The target is bacterial 3-dehydroquinate dehydratase, an enzyme of the shikimate pathway that leads to the aromatic amino acids. The site of interest is a beta strand flanked by helices and loops, where a strand of a 71-residue minibinder pairs with it backbone to backbone. All structures and binding effects here are computed predictions, not experimental measurements.

Target sequence: MTKKILIINGPNLEMLGKRDKSKYGDFSLDNLMTMLSDEASKLGCEVEFFQNNIEGEIINKINSLDDSYDGIIINPGGLTHTSVSLHDSLEIKQFPKIEVHISNIYSREEFRHKSIIVHACTSSVVGMGSSGYLYALRHIVSL

Starting binder: MNAEEAEETAVQLYKSSGPKPGIRSELKIIPDGGNYLVIFTRIPDPDAEPPTVEEFAELVRQEIREAEAAQ

Predicted starting complex, target first:
């Protein structure tokens, strides 16, 4: 059975490739999507991409998922630290959820040190830029 | 991220997760040329008794040392 994974990038992640390369790496959202599509083909899974800067649109997307989806990989951006509503939406879904962070959020500002989202996820993957998404995809299809 | 940052990251994920009986925290450290990827997984386990933050921090340091030795 072919697994279908939704990959969500939250606020400001459309600006990948245009931000501080020492923190976010030198890759665009398009490069990320191409890389993950190629990996999904190798793994025999289906991926769908969604990016939005509006918290409510992300919540609406998650809530709308039907039984055809088998998991979520999400980089929530700054919502990681602030959005109880996003946490609650993820928690409602029974399939695996993996949070991903490109940069080391724990070496930055203190307000980034708490993840509200970690409770709602099976796994959290932090570091090494775009490679974190690859590890998350491989992991989630194995569950 | 470097080894010190990886330790800080793992410890903060542990703290944020709200450790409690019945949930086991699993840590995986992936080395790549002096940089590290942290994978933190929460696993239901009725027998799990969570370590203290300092006990967990020591486990993280040991995982990093083992990852460095395997490179």

Every substitution is in the binder, and residues numbered 99 or higher belong to the target.

## Design 1: R42T

R42T is predicted to weaken binding greatly. Arg42, on the binder's second strand, lies against the target's Val118 and His119 and hydrogen-bonds to the backbones of His119 and Thr122. Threonine yields no reliable bound structure, perhaps because it lacks arginine's reach. The starting design stays.

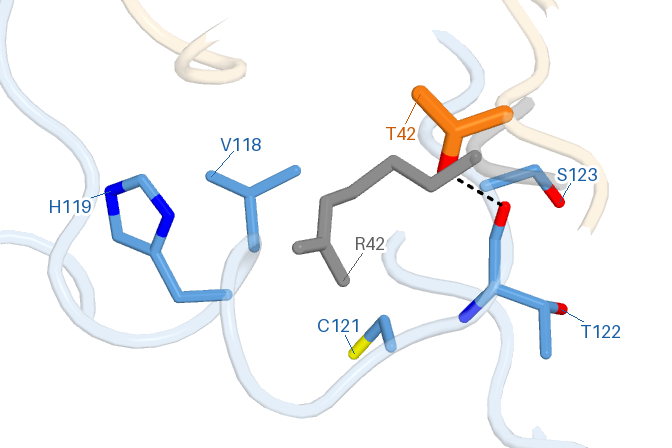
R42T near target Val118, His119 and Thr122, with the old side chain gray, the new one orange and target residues blue. Each close-up shows one of several predicted models, with close polar atoms joined by dashes; the text follows the consensus of the predictions, so the two can differ.

## Design 2: P31I

If P31I is built into the binder, the target is expected to find it a much tighter partner. Pro31, on the first strand, makes no steady target contact, and isoleucine only grazes Met128. The benefit may be structural, since proline lacks a backbone NH while isoleucine suits strands well. Binder Ile39 and Thr41 also gain contacts with His139. P31I is carried forward.

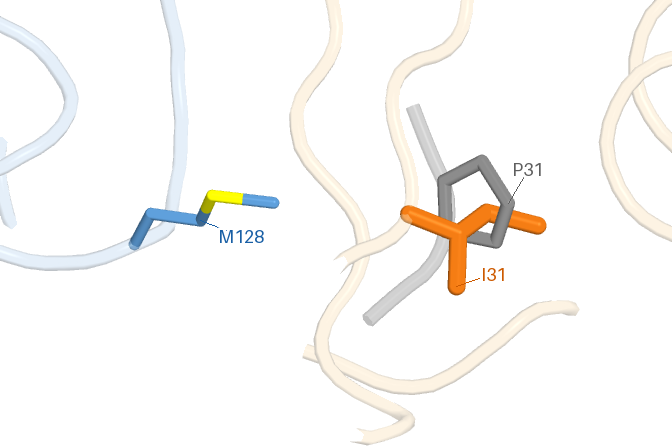
P31I beside target Met128.

## Design 3: T41Q

The T41Q variant is predicted to associate less readily than the best design so far. Thr41, on the second strand, rests against Thr122 and hydrogen-bonds to Ser123 and His139. Glutamine keeps only the His139 bond, suggesting that a short hydroxyl side chain fits better. Thr41 stays.

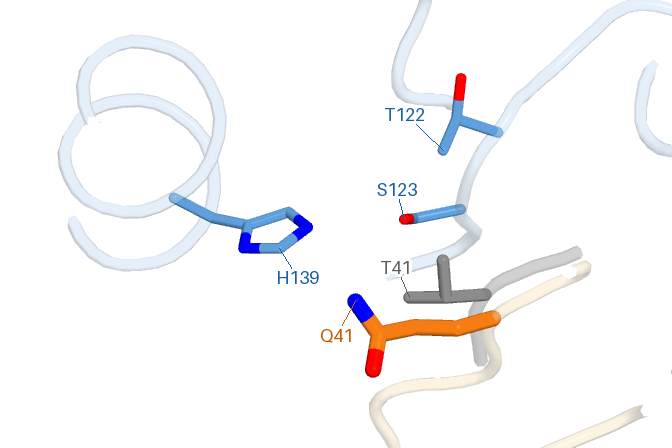
T41Q with target Thr122, Ser123 and His139.

## Design 4: L37K

Carrying L37K, the binder is predicted to bind far worse. Leu37, on the second strand, sits against a hydrophobic patch of Val125, Met128 and Tyr135. Lysine leaves the binder without a convincing placement, plausibly because burying a charge there is costly. Leucine is retained.

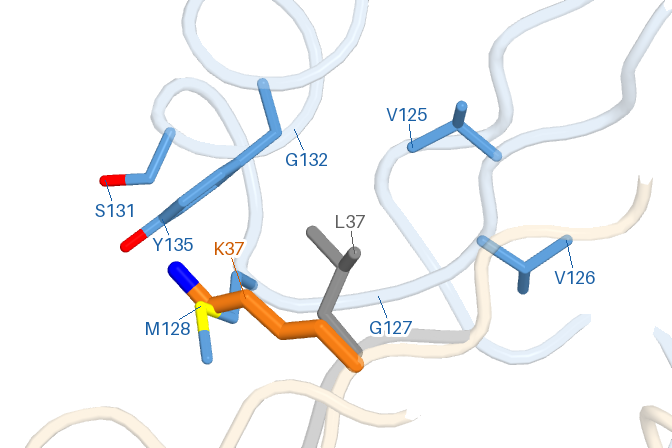
L37K laid onto the earlier design's pose, near target Val125, Met128 and Tyr135.

## Design 5: G18K

With G18K, the modelled interface is about as good as that of the best design so far. Gly18, in a loop, only brushes His119, whereas lysine lies against it. The added contact brings no clear benefit, and the substitution is not kept.

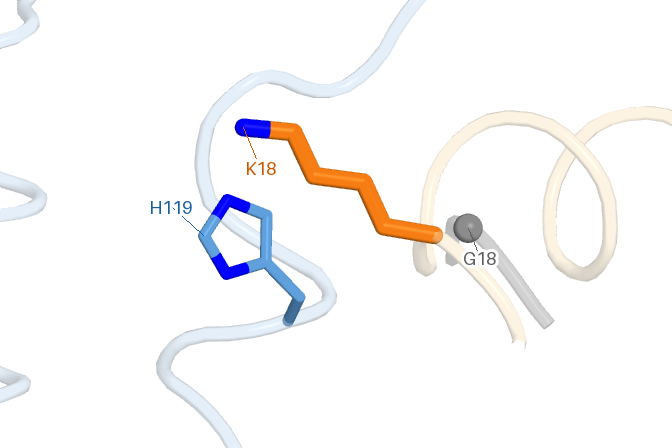
G18K beside target His119.

## Design 6: E5T+I31W

E5T+I31W weakens predicted binding. On the first helix, Glu5 skims Asn104 and Ser107, while threonine settles against Asn104. Tryptophan loses Ile31's light touch on Met128, and binder Asp32 and Leu37 also stop packing against that methionine. New hydrogen bonds elsewhere apparently fail to compensate. Neither substitution can be blamed alone, and both are dropped.

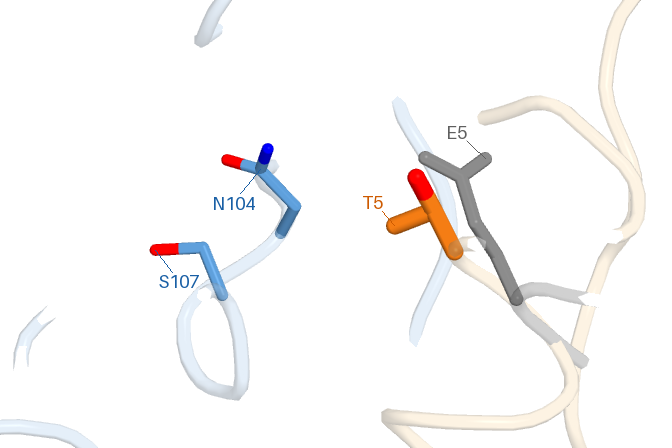
E5T with target Asn104 and Ser107.

## Design 7: E5Q

If E5Q is introduced, the target is expected to find the binder an essentially unchanged partner. Glutamine, like glutamate, makes only glancing contact with Asn104 and Ser107, so the charge seems to matter little. Glu5 stays.

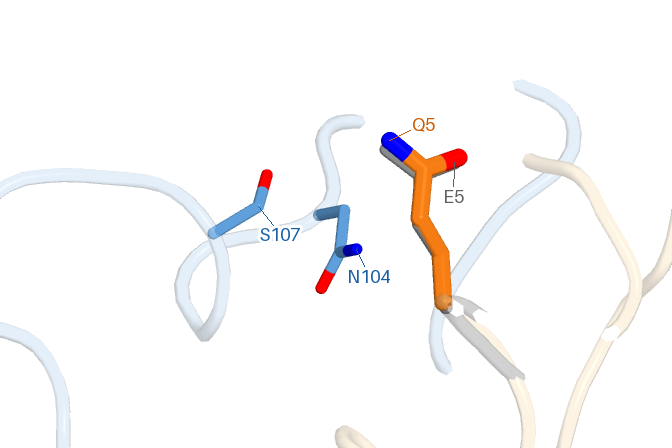
E5Q with target Asn104 and Ser107.

## Design 8: R42L

The R42L variant is predicted to associate far less readily than the best design so far. Arg42 leans on His119 and hydrogen-bonds to its backbone, while leucine gives no dependable complex. A hydrophobic side chain alone appears insufficient, and arginine remains.

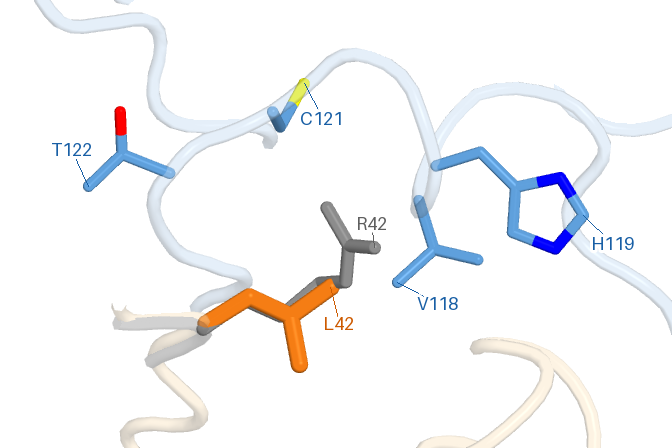
R42L laid onto the earlier design's pose, near target Val118, His119 and Thr122.

## Design 9: S16Q

Carrying S16Q, the binder is predicted to bind better. Ser16, on the first helix, offers only a hydrogen bond from its backbone to His119. Glutamine keeps that, rests against Lys114, and adds hydrogen bonds to Tyr106 and the backbones of His113 and Ser115. Its longer amide side chain seems to span a gap that serine bridges poorly.

Binder Arg42 also trades its His119 contacts for ones with Cys121, Ser123 and Ser124. S16Q joins P31I in the best design so far.

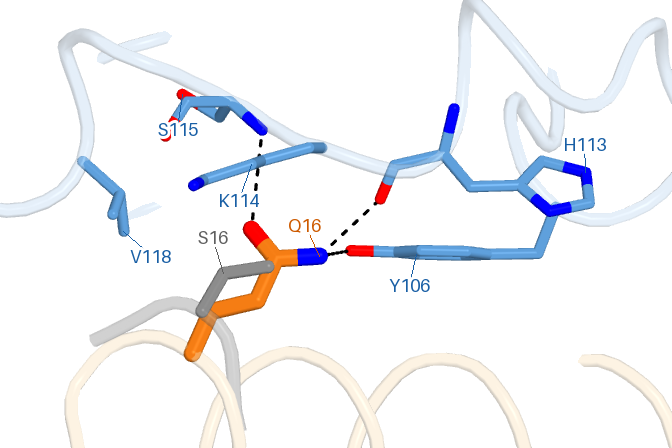
S16Q among target Tyr106, His113, Lys114 and Ser115.

## Design 10: L37V+R42G

With L37V+R42G, the modelled interface is far worse, and no trustworthy bound arrangement emerges. Valine shortens the side chain that covers Val125, Met128 and Tyr135, while glycine removes the one reaching Cys121 and Ser124. Their effects cannot be separated here, and neither is kept.

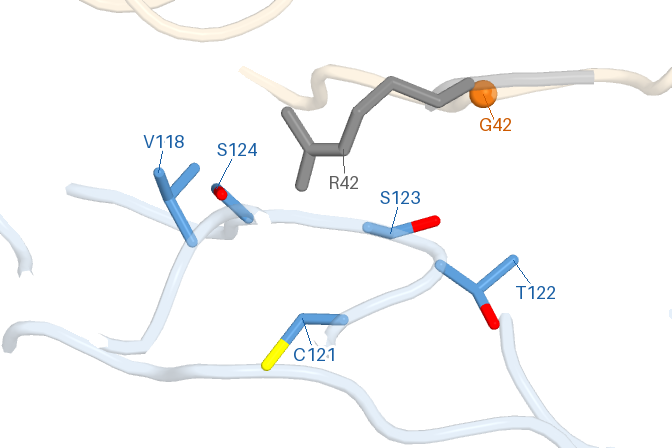
R42G laid onto the earlier design's pose, near target Cys121, Thr122, Ser123 and Ser124.

## Design 11: R42P

R42P sharply weakens predicted binding. Arginine's contacts from Cys121 through Ser124 dwindle to a faint touch on Thr122, and binder Thr41 loses its bond to His139. Proline has neither a polar side chain nor a backbone NH for strand pairing, which probably explains the loss. It is set aside.

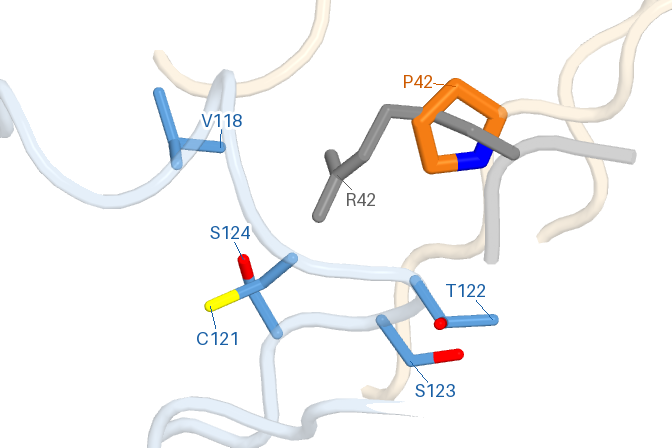
R42P with target Cys121, Thr122, Ser123 and Ser124.

## Design 12: R42M

If R42M is engineered in, the target is expected to find the binder a much looser partner. The binder docks differently, with residue 42 leaving Thr122 to pair with the Val126 backbone and lie against Met128. Methionine is long and flexible, so length without arginine's polar tip seems unable to hold the original alignment. Arg42 stays.

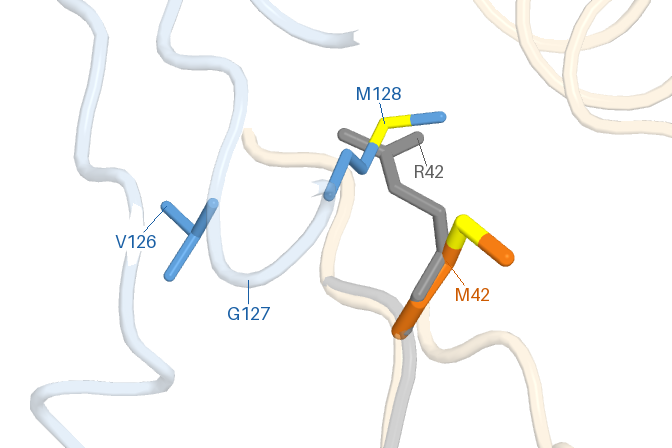
R42M near target Val126, Gly127 and Met128, with the old binder laid onto the new pose.

## Design 13: E5R+R42P

The E5R+R42P variant is predicted to associate far less readily, and its position on the target is uncertain. It reverses a charge near Asn104 and Ser107 and removes the arginine that engages Cys121 through Ser124. R42P alone is already very damaging, so this says little about E5R. Both are discarded.

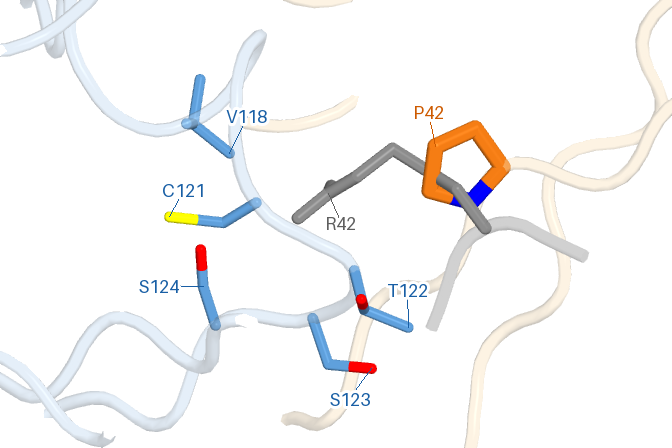
R42P from the paired substitution, with target Val118 and Cys121 through Ser124.

## Design 14: T9V+N35E

Carrying T9V+N35E, the binder is predicted to bind better than the best design so far. Thr9, on the first helix, hydrogen-bonds to Asn104 and touches Tyr106 and Val126. Valine, similar in shape but nonpolar, gives up the bond and nestles against all three. On the second strand, Glu35 has less contact with Met128 than Asn35 does.

A better hydrophobic match at position 9 is plausible, but neither substitution is tested alone. Both are carried forward.

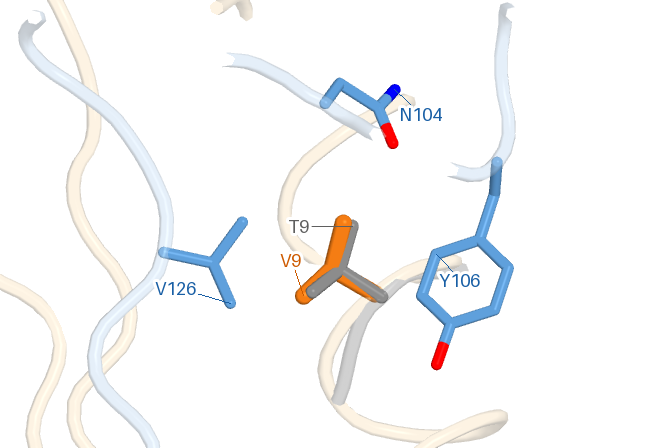
T9V with target Asn104, Tyr106 and Val126.

## Design 15: E35M+R42F

With E35M+R42F, the computed interface is far worse. Methionine makes fuller contact with Met128 than glutamate does. Phenylalanine keeps the backbone pairing with Thr122 and meets Val118, but loses arginine's bonds to Cys121 and Ser124. The other results at position 42 make R42F the likelier cause, though this pair cannot establish it. Neither is kept.

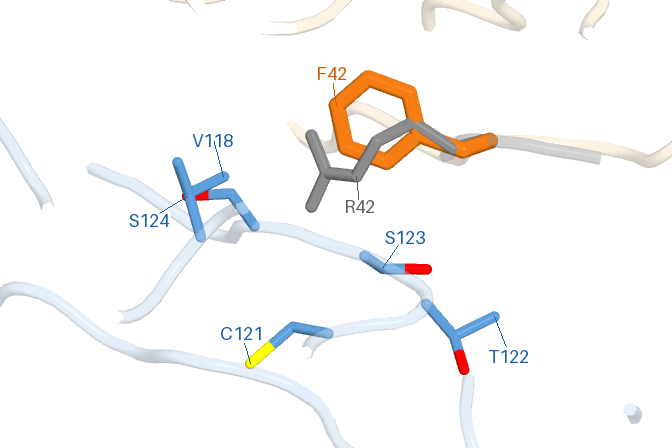
R42F with target Val118, Cys121, Thr122 and Ser124.

## Design 16: L13N

L13N is predicted to weaken binding. Leu13, on the first helix, packs against Ser124, and asparagine hydrogen-bonds to it instead. That bond may not repay the lost packing and the cost of stripping water from an amide. Leu13 stays.

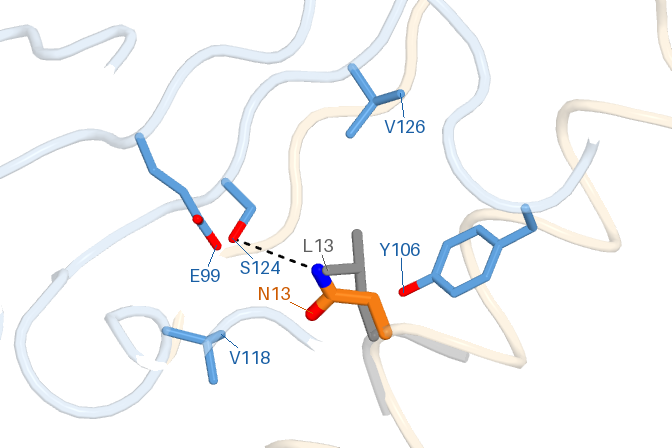
L13N among target Tyr106, Val118, Ser124 and Val126.

## Design 17: D32M+L37V

If D32M+L37V is introduced, the target is expected to find the binder a far looser partner. On the first strand, Asp32 contacts Met128, whereas methionine meets Tyr135. Valine touches only Gly127, giving up leucine's hold on Val125, Met128 and Tyr135, and binder Ile30 also loses Met128. Poorer coverage of this patch probably explains the result, though the substitutions' shares are unknown. Both are dropped.

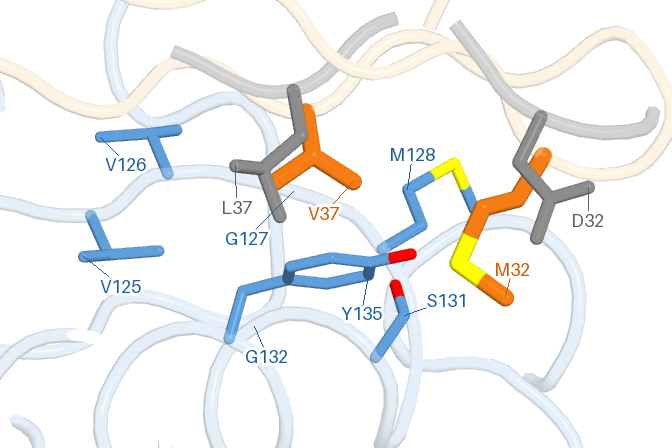
D32M+L37V near target Val125, Gly127, Met128 and Tyr135.

## What the target wants

The best design overall is design 14, which carries T9V+S16Q+P31I+N35E. Its interface is modelled with confidence, and its predicted binding is far better than the starting binder's.

Final sequence: MNAEEAEEVAVQLYKQSGPKPGIRSELKIIIDGGEYLVIFTRIPDPDAEPPTVEEFAELVRQEIREAEAAQ

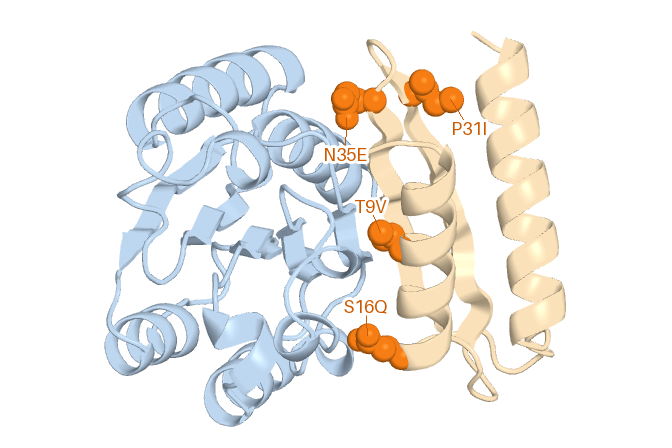
The whole final complex, with the target pale blue, the binder pale orange and side chains that differ from the start as orange spheres.

The predictions favor a binder strand whose backbone at positions 38, 40 and 42 pairs with target Val126, Ser124 and Thr122. Along it, they prefer leucine at 37 for the hydrophobic patch, compact threonine at 41 for Ser123 and His139, and long, hydrogen-bonding arginine at 42. The neighboring strand does better with isoleucine than proline at 31, despite little target contact.

On the helix, they favor glutamine at 16 to reach the target's backbone and nonpolar leucine at 13. Valine at 9 and glutamate at 35 are supported only as a pair, while glutamine at 5 and lysine at 18 make little difference. The main things to avoid, according to the models, are proline in these strands, a charged or probably a shorter side chain at 37, and replacing Arg42.